Reading an antibody interface on a helix-turn-helix protein

A lone histidine sits among the arginines, lysine and leucines of a mostly helical site on our target, a helix-turn-helix DNA binding domain protein from Micrococcaceae. The binder is an antibody Fv.

Target: MRRMSNVQTTSIASYQGLPLSARQTAVRRAITKLGAACNQQIADHLGVPVNQVTGRVFELREAGAVIESHKGLWKPTGRTVIYWKIAPAPVATASPAGPA

Starting design: VH: EVQLVQSGAEVKKPGSSVKVSCKASGGSFSNYPISWVRQAPGQGLEWMGAIVPIKDRTNYAQKFQGRVTITADESTSTAYMELSSLRSEDTAVYYCARESPYLKGGDYWGQGTLVTVSS VL: NFMLTQPHSVSESPGKTVTISCTRSSGSIISILVQWYQQRPGSAPTTVIYEFNRRPSGVPDRFSGSIDSSSNSASLTISGLKTEDEADYYCQSFDEDDIEDIFGGGTKLTVL

Folding the sequences together gives this model.
Amino acid sequence: MRRMSNVQTTSIASYQGLPLSARQTAVRRAITKLGAACNQQIADHLGVPVNQVTGRVFELREAGAVIESHKGLWKPTGRTVIYWKIAPAPVATASPAGPA
Amino acid sequence: EVQLVQSGAEVKKPGSSVKVSCKASGGSFSNYPISWVRQAPGQGLEWMGAIVPIKDRTNYAQKFQGRVTITADESTSTAYMELSSLRSEDTAVYYCARESPYLKGGDYWGQGTLVTVSS
Amino acid sequence: NFMLTQPHSVSESPGKTVTISCTRSSGSIISILVQWYQQRPGSAPTTVIYEFNRRPSGVPDRFSGSIDSSSNSASLTISGLKTEDEADYYCQSFDEDDIEDIFGGGTKLTVL
């Protein structure tokens, strides 16, 4: 667990409390609205090139906010791609001391 | 460019239902949420719900849960909103809207459909 | 759900600057994104700000957005007011827990 990548820096908040950047929040919101979505669907929704999405998805995944839903065909390219979903909420504890 | 065209104005009696259509043209339909937002005369904007057409995934505002049904037909690029058990307070302009990534964050909105509920 | 609260109305003279607030009732403003819509009478709303402070193409740079975590609010600022800016303005965000869009109550801007 000691992989302290750039994804885990000051601009990335874990689910445990630190705020996400505006672009990370935009990507998370897009996945929430769309349901399971691949990077190109997220990029199309946000109106940005897909290369601006891939880094944010990586950061959200490293923070535990986003996980793989499934792999599926992306019809415009005919390629199999990963579809992302919002990570399920941790099993509930009401105490701040419960989850780390 | 993307254009959303809604069905025409309707006059309804209390207790009936209304179904408003929203036809999209000029762009992709299936991967974009279509929202329904209403506005009573002199009042603010009120989100009713949305659909993601390719997934047939719907979400409704809690206020309208049980009275609103939102559907989409991918073959005609058309979304529908049906509101049942109409009352006079449902008199409003009903808008469909789609987020517009191709206008750099601006949304496309339909022209609005006036629904008048009167006895 | 959280609520977004706006002043009912604001007024200011042409050429001046106005700020319209949008306060989040519960939870932090920094954990959501805020959009701003302009609506003229008889017309559908149009986006003037998205993602707090970004402008869609065609929106003049005298429209700007900001957030203030201490007041838990977002703000729309319009400088160099023109009479054509007279409209209703709505902030809007998204409740990720309930998967609902949330609109503020709206602010009528009068340019006198």
């Amino acid at each position: 667990m000691r992989r302290m990548s750039n994804v885990q820096t000051t601009s990335i908040a874990s689910y445990q409390g630190l705020p996400l950047s505006a672009r990370q929040t935009a990507v998370r919101r897009a996945i929430t609205k769309l349901g399971a979505a691949c990077n190109q669907q997220i990029a199309d929704h946000l109106g940005v090139p897909v290369n601006q999405v891939t880094g944010r998805v990586f950061e959200l995944r490293e923070a535990g906010a986003v996980i793989e839903s499934h792999k599926g065909l992306w019809k415009p390219t005919g390629r199999t791609v990963i579809y992302w979903k919002i990570a399920p909420a941790p099993v509930a504890t009401a105490s701040p001391a419960g989850p780390a | 460019e993307v254009q959303l065209v809604q069905s025409g104005a309707e006059v309804k009696k209390p207790g009936s239902s209304v179904k408003v259509s929203c036809k999209a043209s000029g762009g992709s339909f299936s991967n974009y949420p279509i929202s329904w937002v209403r506005q009573a005369p002199g009042q603010g904007l009120e989100w009713m719900g949305a659909i993601v057409p390719i997934k047939d995934r719907t979400n409704y505002a809690q206020k309208f849960q049980g009275r609103v049904t939102i559907t989409a037909d991918e073959s005609t690029s058309t979304a529908y909103m049906e509101l049942s058990s109409l009352r006079s307070e449902d008199t409003a302009v009903y808008y469909c809207a789609r987020e517009s990534p191709y206008l750099k964050g601006g949304d496309y909105w339909g022209q609005g459909t006036l629904v008048t509920v009167s006895s | 759900n959280f609520m977004l609260t706006q002043p009912h109305s604001v007024s200011e003279s042409p050429g001046k600057t106005v700020t319209i607030s949008c306060t989040r009732s519960s939870g932090s403003i920094i954990s959501i994104l805020v959009q701003w819509y302009q609506q003229r009478p008889g017309s559908a709303p149009t986006t003037v700000i998205y993602e707090f402070n970004r402008r869609p193409s065609g929106v003049p740079d005298r429209f700007s957005g900001s957030i203030d975590s201490s007041s838990n609010s977002a703000s729309l600022t319009i400088s160099g007011l023109k009479t054509e800016d007279e409209a209703d303005y709505y902030c809007q965000s998204f409740d990720e827990d309930d998967i609902e869009d949330i609109f503020g109550g709206g602010t009528k801007l009068t340019v006198l």

All structures and outcomes here are computed, with no assay behind them. Binder residues carry VH or VL, target residues have no prefix, and numbering is sequential along each chain.

Each step makes several replacements in the parent, the best design so far. Only a predicted improvement is carried forward.

1. If only predicted gains are worth keeping, does VH V52S and E99K with VL F52R and R54W qualify? It doesn't; predicted binding goes down. In the parent, VH E99 forms salt bridges with R29 and K33, and VH V52 rests on L34. The variant cannot be placed reliably, but a lysine facing those positive charges is a likely liability.

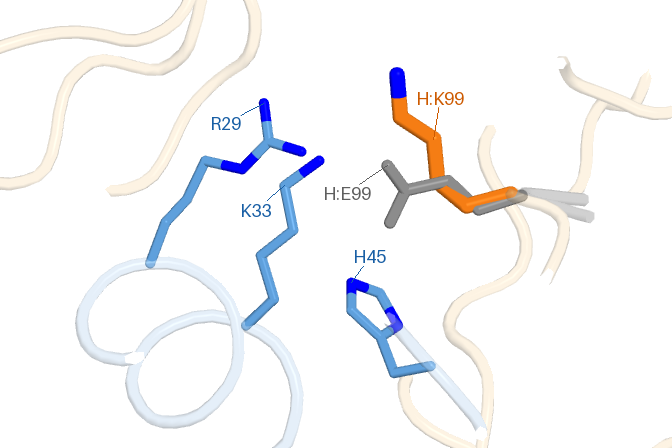
VH E99K overlaid on the parent's pose near R29, K33 and H45, with the old side chain gray, the new orange and target residues blue. Here and below, any dashes link polar atoms that lie close in one sampled model; the text goes by what most predictions agree on, which may be fewer bonds.

2. Is it fair to say that VH N31T and E99L with VL I32L and E96Y outperforms the parent? No; it is predicted to underperform badly. No dependable pose emerges. Neutral side chains cannot reproduce the salt bridges of VH E99, or that of VL E96 with R28, which plausibly explains the drop.

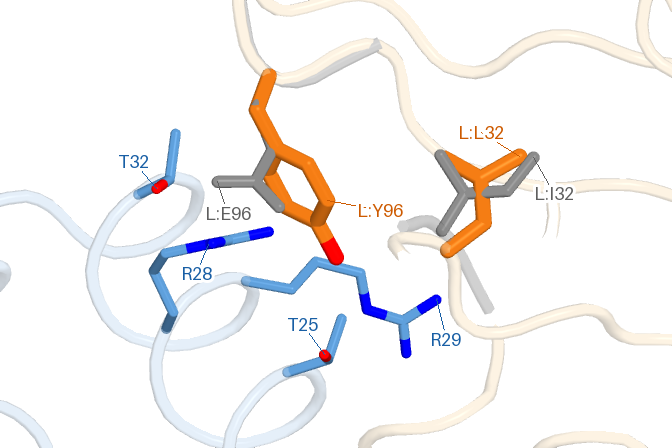
VL E96Y and I32L on the parent's pose, near T25, R28, R29 and T32.

3. Should VH R57K with VL L33F, F94L and D98I be considered a downgrade? No, a predicted upgrade, and it becomes the parent. The larger VL F33 still covers A22, T25 and A26 and reaches R29, which the smaller VL L94 releases. A ring may fit better over these small helix residues. VH K57 trades a hydrogen bond to the T32 backbone for contact with L34, while VL I98 makes no lasting contact.

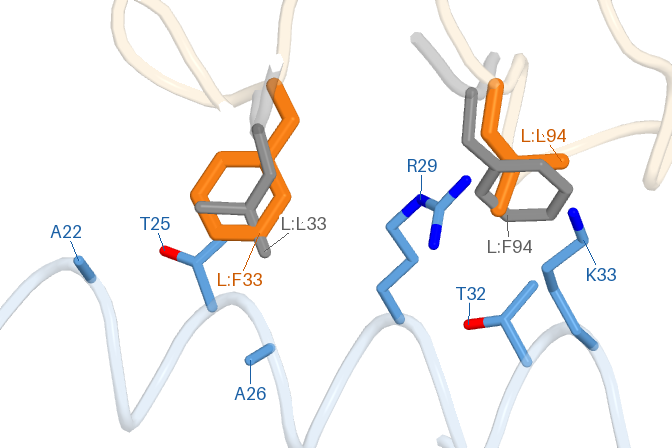
VL L33F and F94L with A22, T25, A26, R29, T32 and K33.

4. Is VL I30R with E96D a gain or a loss? Seemingly a large loss in predicted binding, with the pose left uncertain. VL I30 has no steady partner in this parent, whereas VL E96 pairs with R28 and hydrogen-bonds to T32. Aspartate keeps the charge but may fall short, and an added arginine may disfavor this basic surface.

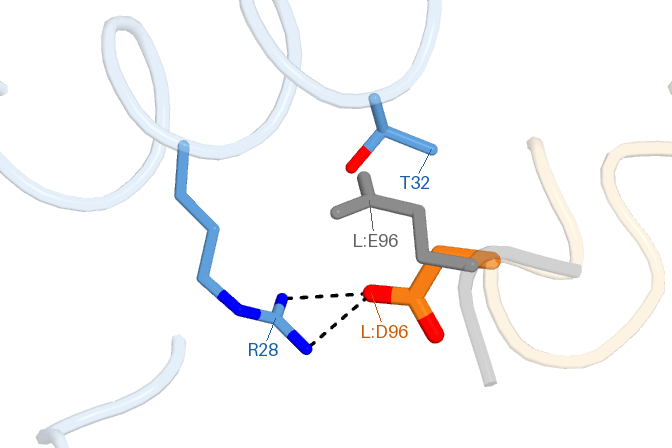
VL E96D with R28 and T32.

5. A quick check on VH K55N and E99D with VL S31W and L94K: gain, loss or wash? A heavy predicted loss, without a trustworthy pose. VL L94 lies against T32 and K33, so lysine there probably meets repulsion. The shorter VH side chains may miss their partners, and tryptophan could crowd the spot where the VL S31 backbone bonds to R28.

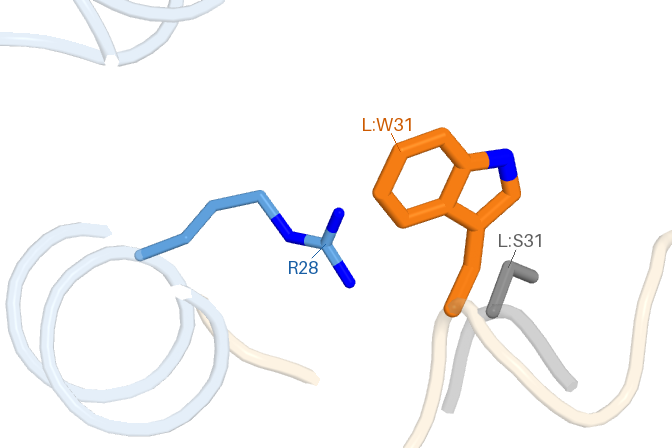
VL S31W on the parent's pose, near R28.

6. Does VH Y32F, P33M and Y102F with VL E96M qualify as an improvement? It doesn't; modelled binding falls. VL M96 cannot form the R28 salt bridge, and VH F32 loses the hydrogen bond to the H45 backbone. In the shifted pose, VH M33 lies on K33 instead of H45, and VH F102 lacks the backbone bond with L46. Packing apparently fails to make up for these polar links.

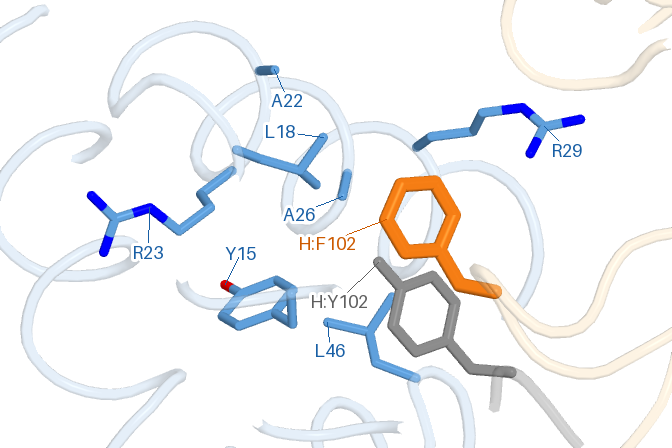
VH Y102F with A22, R23, A26 and L46.

7. Does VH P101S with L103T outperform the parent? No; predicted performance is on par, so the parent stays. Serine, like proline, only grazes H45, L46 and G47. Threonine gives up the leucine's contact with V48, while the pose adjusts and VH P33 meets L34. These loop positions seem to contribute little.

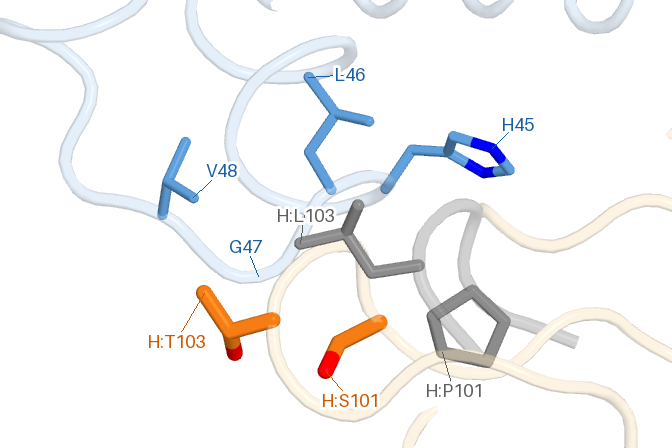
VH P101S and L103T with H45, L46, G47 and V48.

8. Is VH K55N with VL E96L a downgrade? Yes, a predicted downgrade. VH K55 lies along L34 and hydrogen-bonds to Q41 and the A36 backbone, all of which asparagine hardly reaches. VL L96 still touches T32 but loses R28. The binder shifts and VH I54 finds W74, apparently too little compensation.

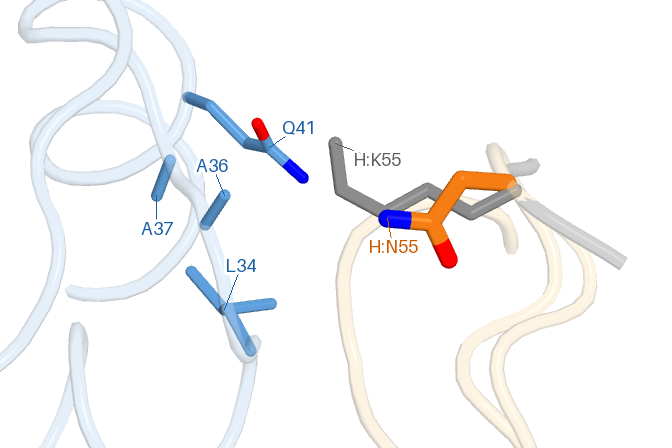
VH K55N with L34, A36, A37 and Q41.

9. Would you call VH Y32D, E99Q, P101H and L103Y a gain or a loss? By prediction, a severe loss, and no convincing pose forms. Glutamine has the size of VH E99 without the charge that attracts R29 and K33. Aspartate also removes the VH Y32 ring from H45, so the cause may be shared.

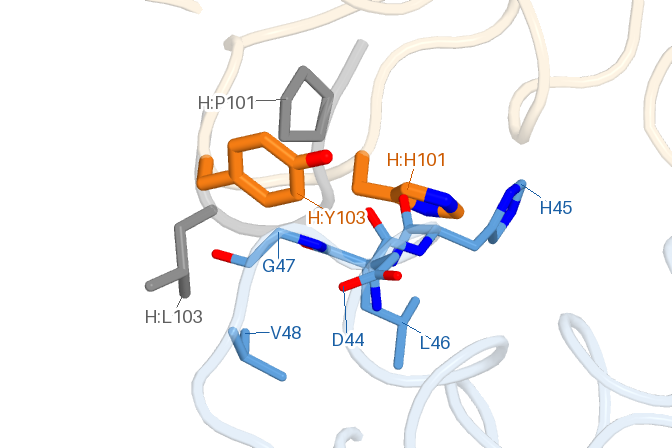
VH L103Y and P101H on the parent's pose, near D44 through V48.

10. Gain, loss or wash for VH P33L and L103V with VL S31W and F33Q? A computed loss. VL Q33 bonds to the A22 backbone but covers less of the helix than the ring does. As the pose moves, VL W31 contacts A13 and G17 instead of R28, VH L33 leaves H45, and VH V103 leaves V48. The new contacts seem poorer substitutes.

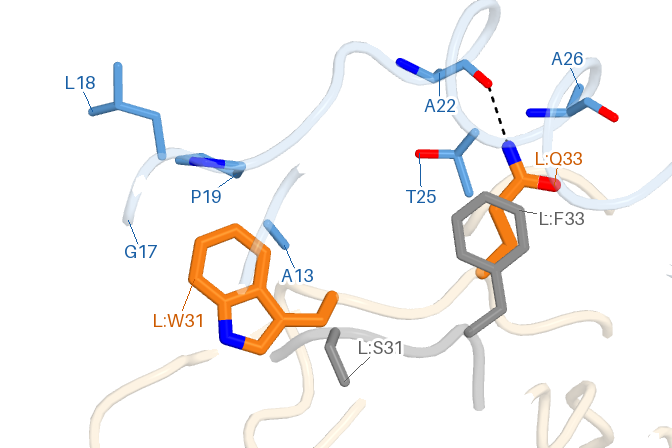
VL F33Q and S31W with A13, G17, A22 and T25.

11. Does VH Y32H with Y102R earn a place? It does; predicted binding rises sharply, making this the parent. VH H32 hydrogen-bonds to H45 itself rather than its backbone, and neighboring VH N31 gains bonds to Q41 and D44. The smaller ring may let that loop settle. VH R102 keeps the A26 contact and the backbone bond with L46, though its charge near R23 offers no obvious benefit.

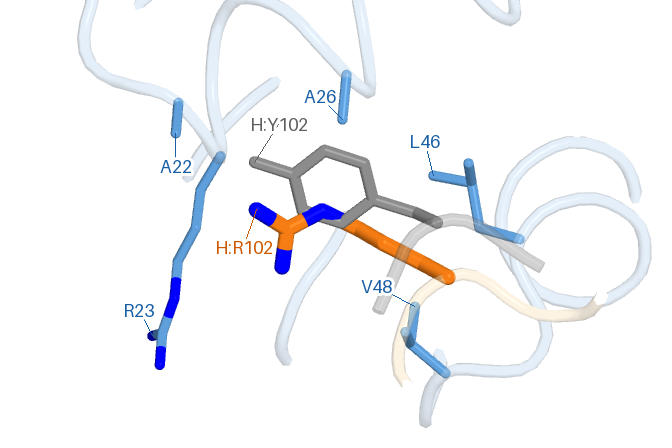
VH Y102R with A22, R23, A26, L46 and V48.

12. Can we say that VH E99R with VL S31V beats the parent? No; it falls far behind in predicted binding, and its placement is unresolved. Arginine puts positive charge where glutamate pairs with R29 and K33, making repulsion likely. Branched valine might also disturb the VL S31 backbone bond to R28.

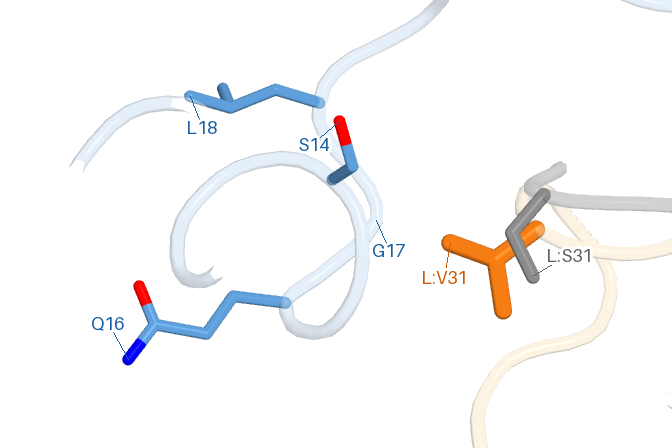
VL S31V on the parent's pose, near S14, Q16, G17 and L18.

13. Should VH I54L and E99G with VL F33G and D97S count as a downgrade? Yes, a steep predicted one, with no settled pose. VH I54 and VL D97 have little or no contact to lose. The glycines are the likelier cause, since they strip away the acid facing R29 and K33 and the ring covering the helix.

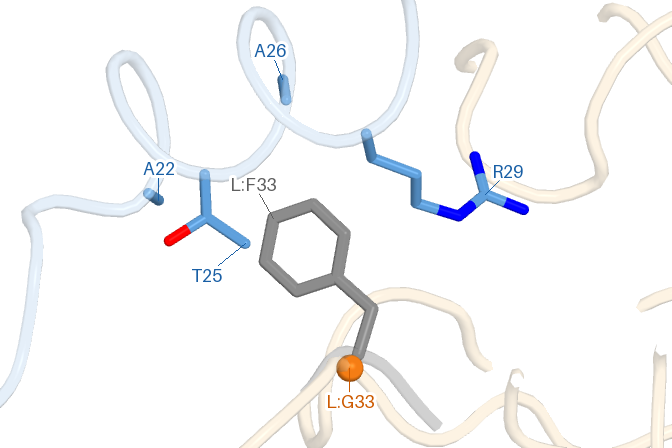
VL F33G on the parent's pose, near A22, T25, A26 and R29.

14. Is VH K55L with VL L94I a gain or a loss, in your view? Seemingly a large loss in modelled binding. The VH L55 side chain cannot donate lysine's hydrogen bond to the A36 backbone and only brushes L34. VL I94 keeps K33 but loses T32, and the pose shifts. Both polar reach and side-chain branching may matter.

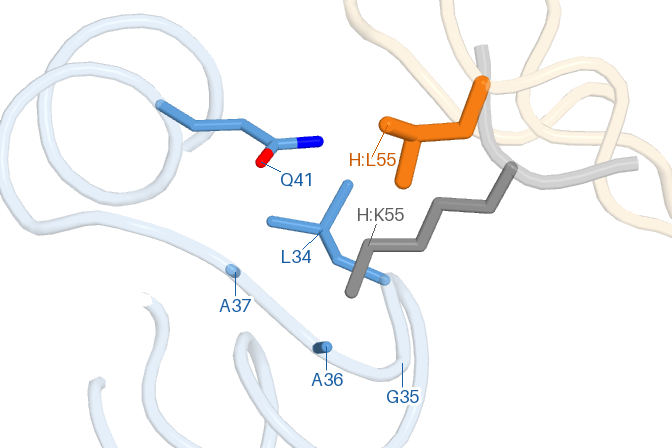
VH K55L with L34, G35, A36 and Q41.

15. A quick check on VH H32Y with P33A: gain, loss or wash? A large predicted loss. Tyrosine still touches H45 but makes no hydrogen bond, and VH N31 loses its bonds to Q41 and D44. Alanine abandons the proline's packing against K33, L34 and H45. This fits the reading of step 11, although neither replacement is isolated.

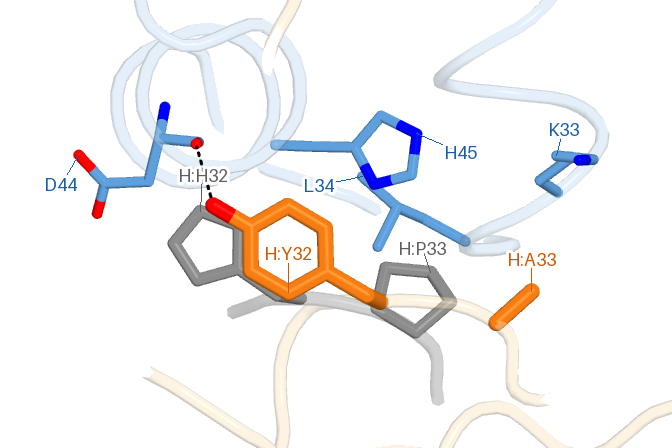
VH P33A and H32Y with K33, L34, D44 and H45.

16. Does VH H32F, K57T, R102Y and G105D qualify for keeping? It doesn't; expected binding drops steeply. Phenylalanine lacks histidine's hydrogen bond to H45, threonine loses G35, and tyrosine touches L46 without the backbone bond. VH D105 makes no stable contact. The pose shifts and VH N31 leaves D44, again suggesting that this polar patch matters.

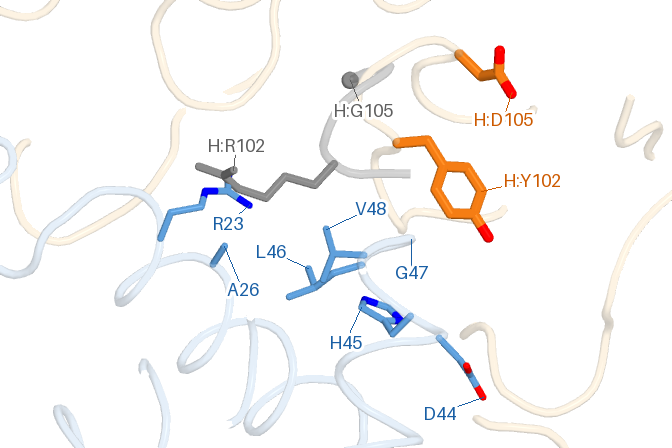
VH R102Y and G105D with R23, A26, H45 and L46.

17. Does VH K55T with VL F33L outperform the parent? No; it is predicted to underperform. The short threonine holds neither L34 nor the A36 backbone. VL L33 keeps T25, A26 and R29 but misses A22. Lost reach at either position could explain the result.

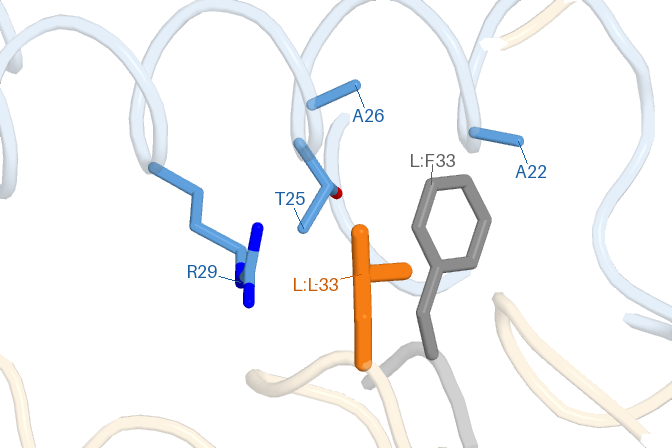
VL F33L with A22, T25, A26 and R29.

The best design comes from step 11 and is predicted to bind far better than the start. It carries VH Y32H, R57K and Y102R with VL L33F, F94L and D98I.

Final design: VH: EVQLVQSGAEVKKPGSSVKVSCKASGGSFSNHPISWVRQAPGQGLEWMGAIVPIKDKTNYAQKFQGRVTITADESTSTAYMELSSLRSEDTAVYYCARESPRLKGGDYWGQGTLVTVSS VL: NFMLTQPHSVSESPGKTVTISCTRSSGSIISIFVQWYQQRPGSAPTTVIYEFNRRPSGVPDRFSGSIDSSSNSASLTISGLKTEDEADYYCQSLDEDIIEDIFGGGTKLTVL

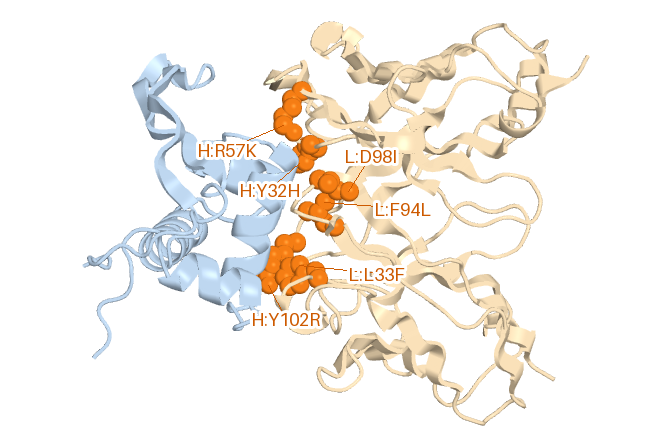
The final complex, with the target pale blue, the binder pale orange and side chains that differ from the start as orange spheres.

What does this target want from a binder? Because replacements come in groups, each preference is an inference. The predictions favor glutamates facing the basic helix: VH E99 for R29 and K33, and VL E96 for R28. They favor an aromatic ring at VL 33 over A22, T25 and A26, leucine at VL 94, and a small serine at VL 31.

Around H45, they favor a compact, hydrogen-bonding histidine at VH 32, flanked by VH N31 and P33. A long lysine at VH 55 reaches the A36 backbone, and VH R102 preserves a backbone bond with L46. VH 101 and 103 tolerate small polar residues.

The predictions argue against neutralizing, reversing or shortening the key glutamates, trimming VH K55 or VL F33, replacing VH P33, and adding bulk at VL 31.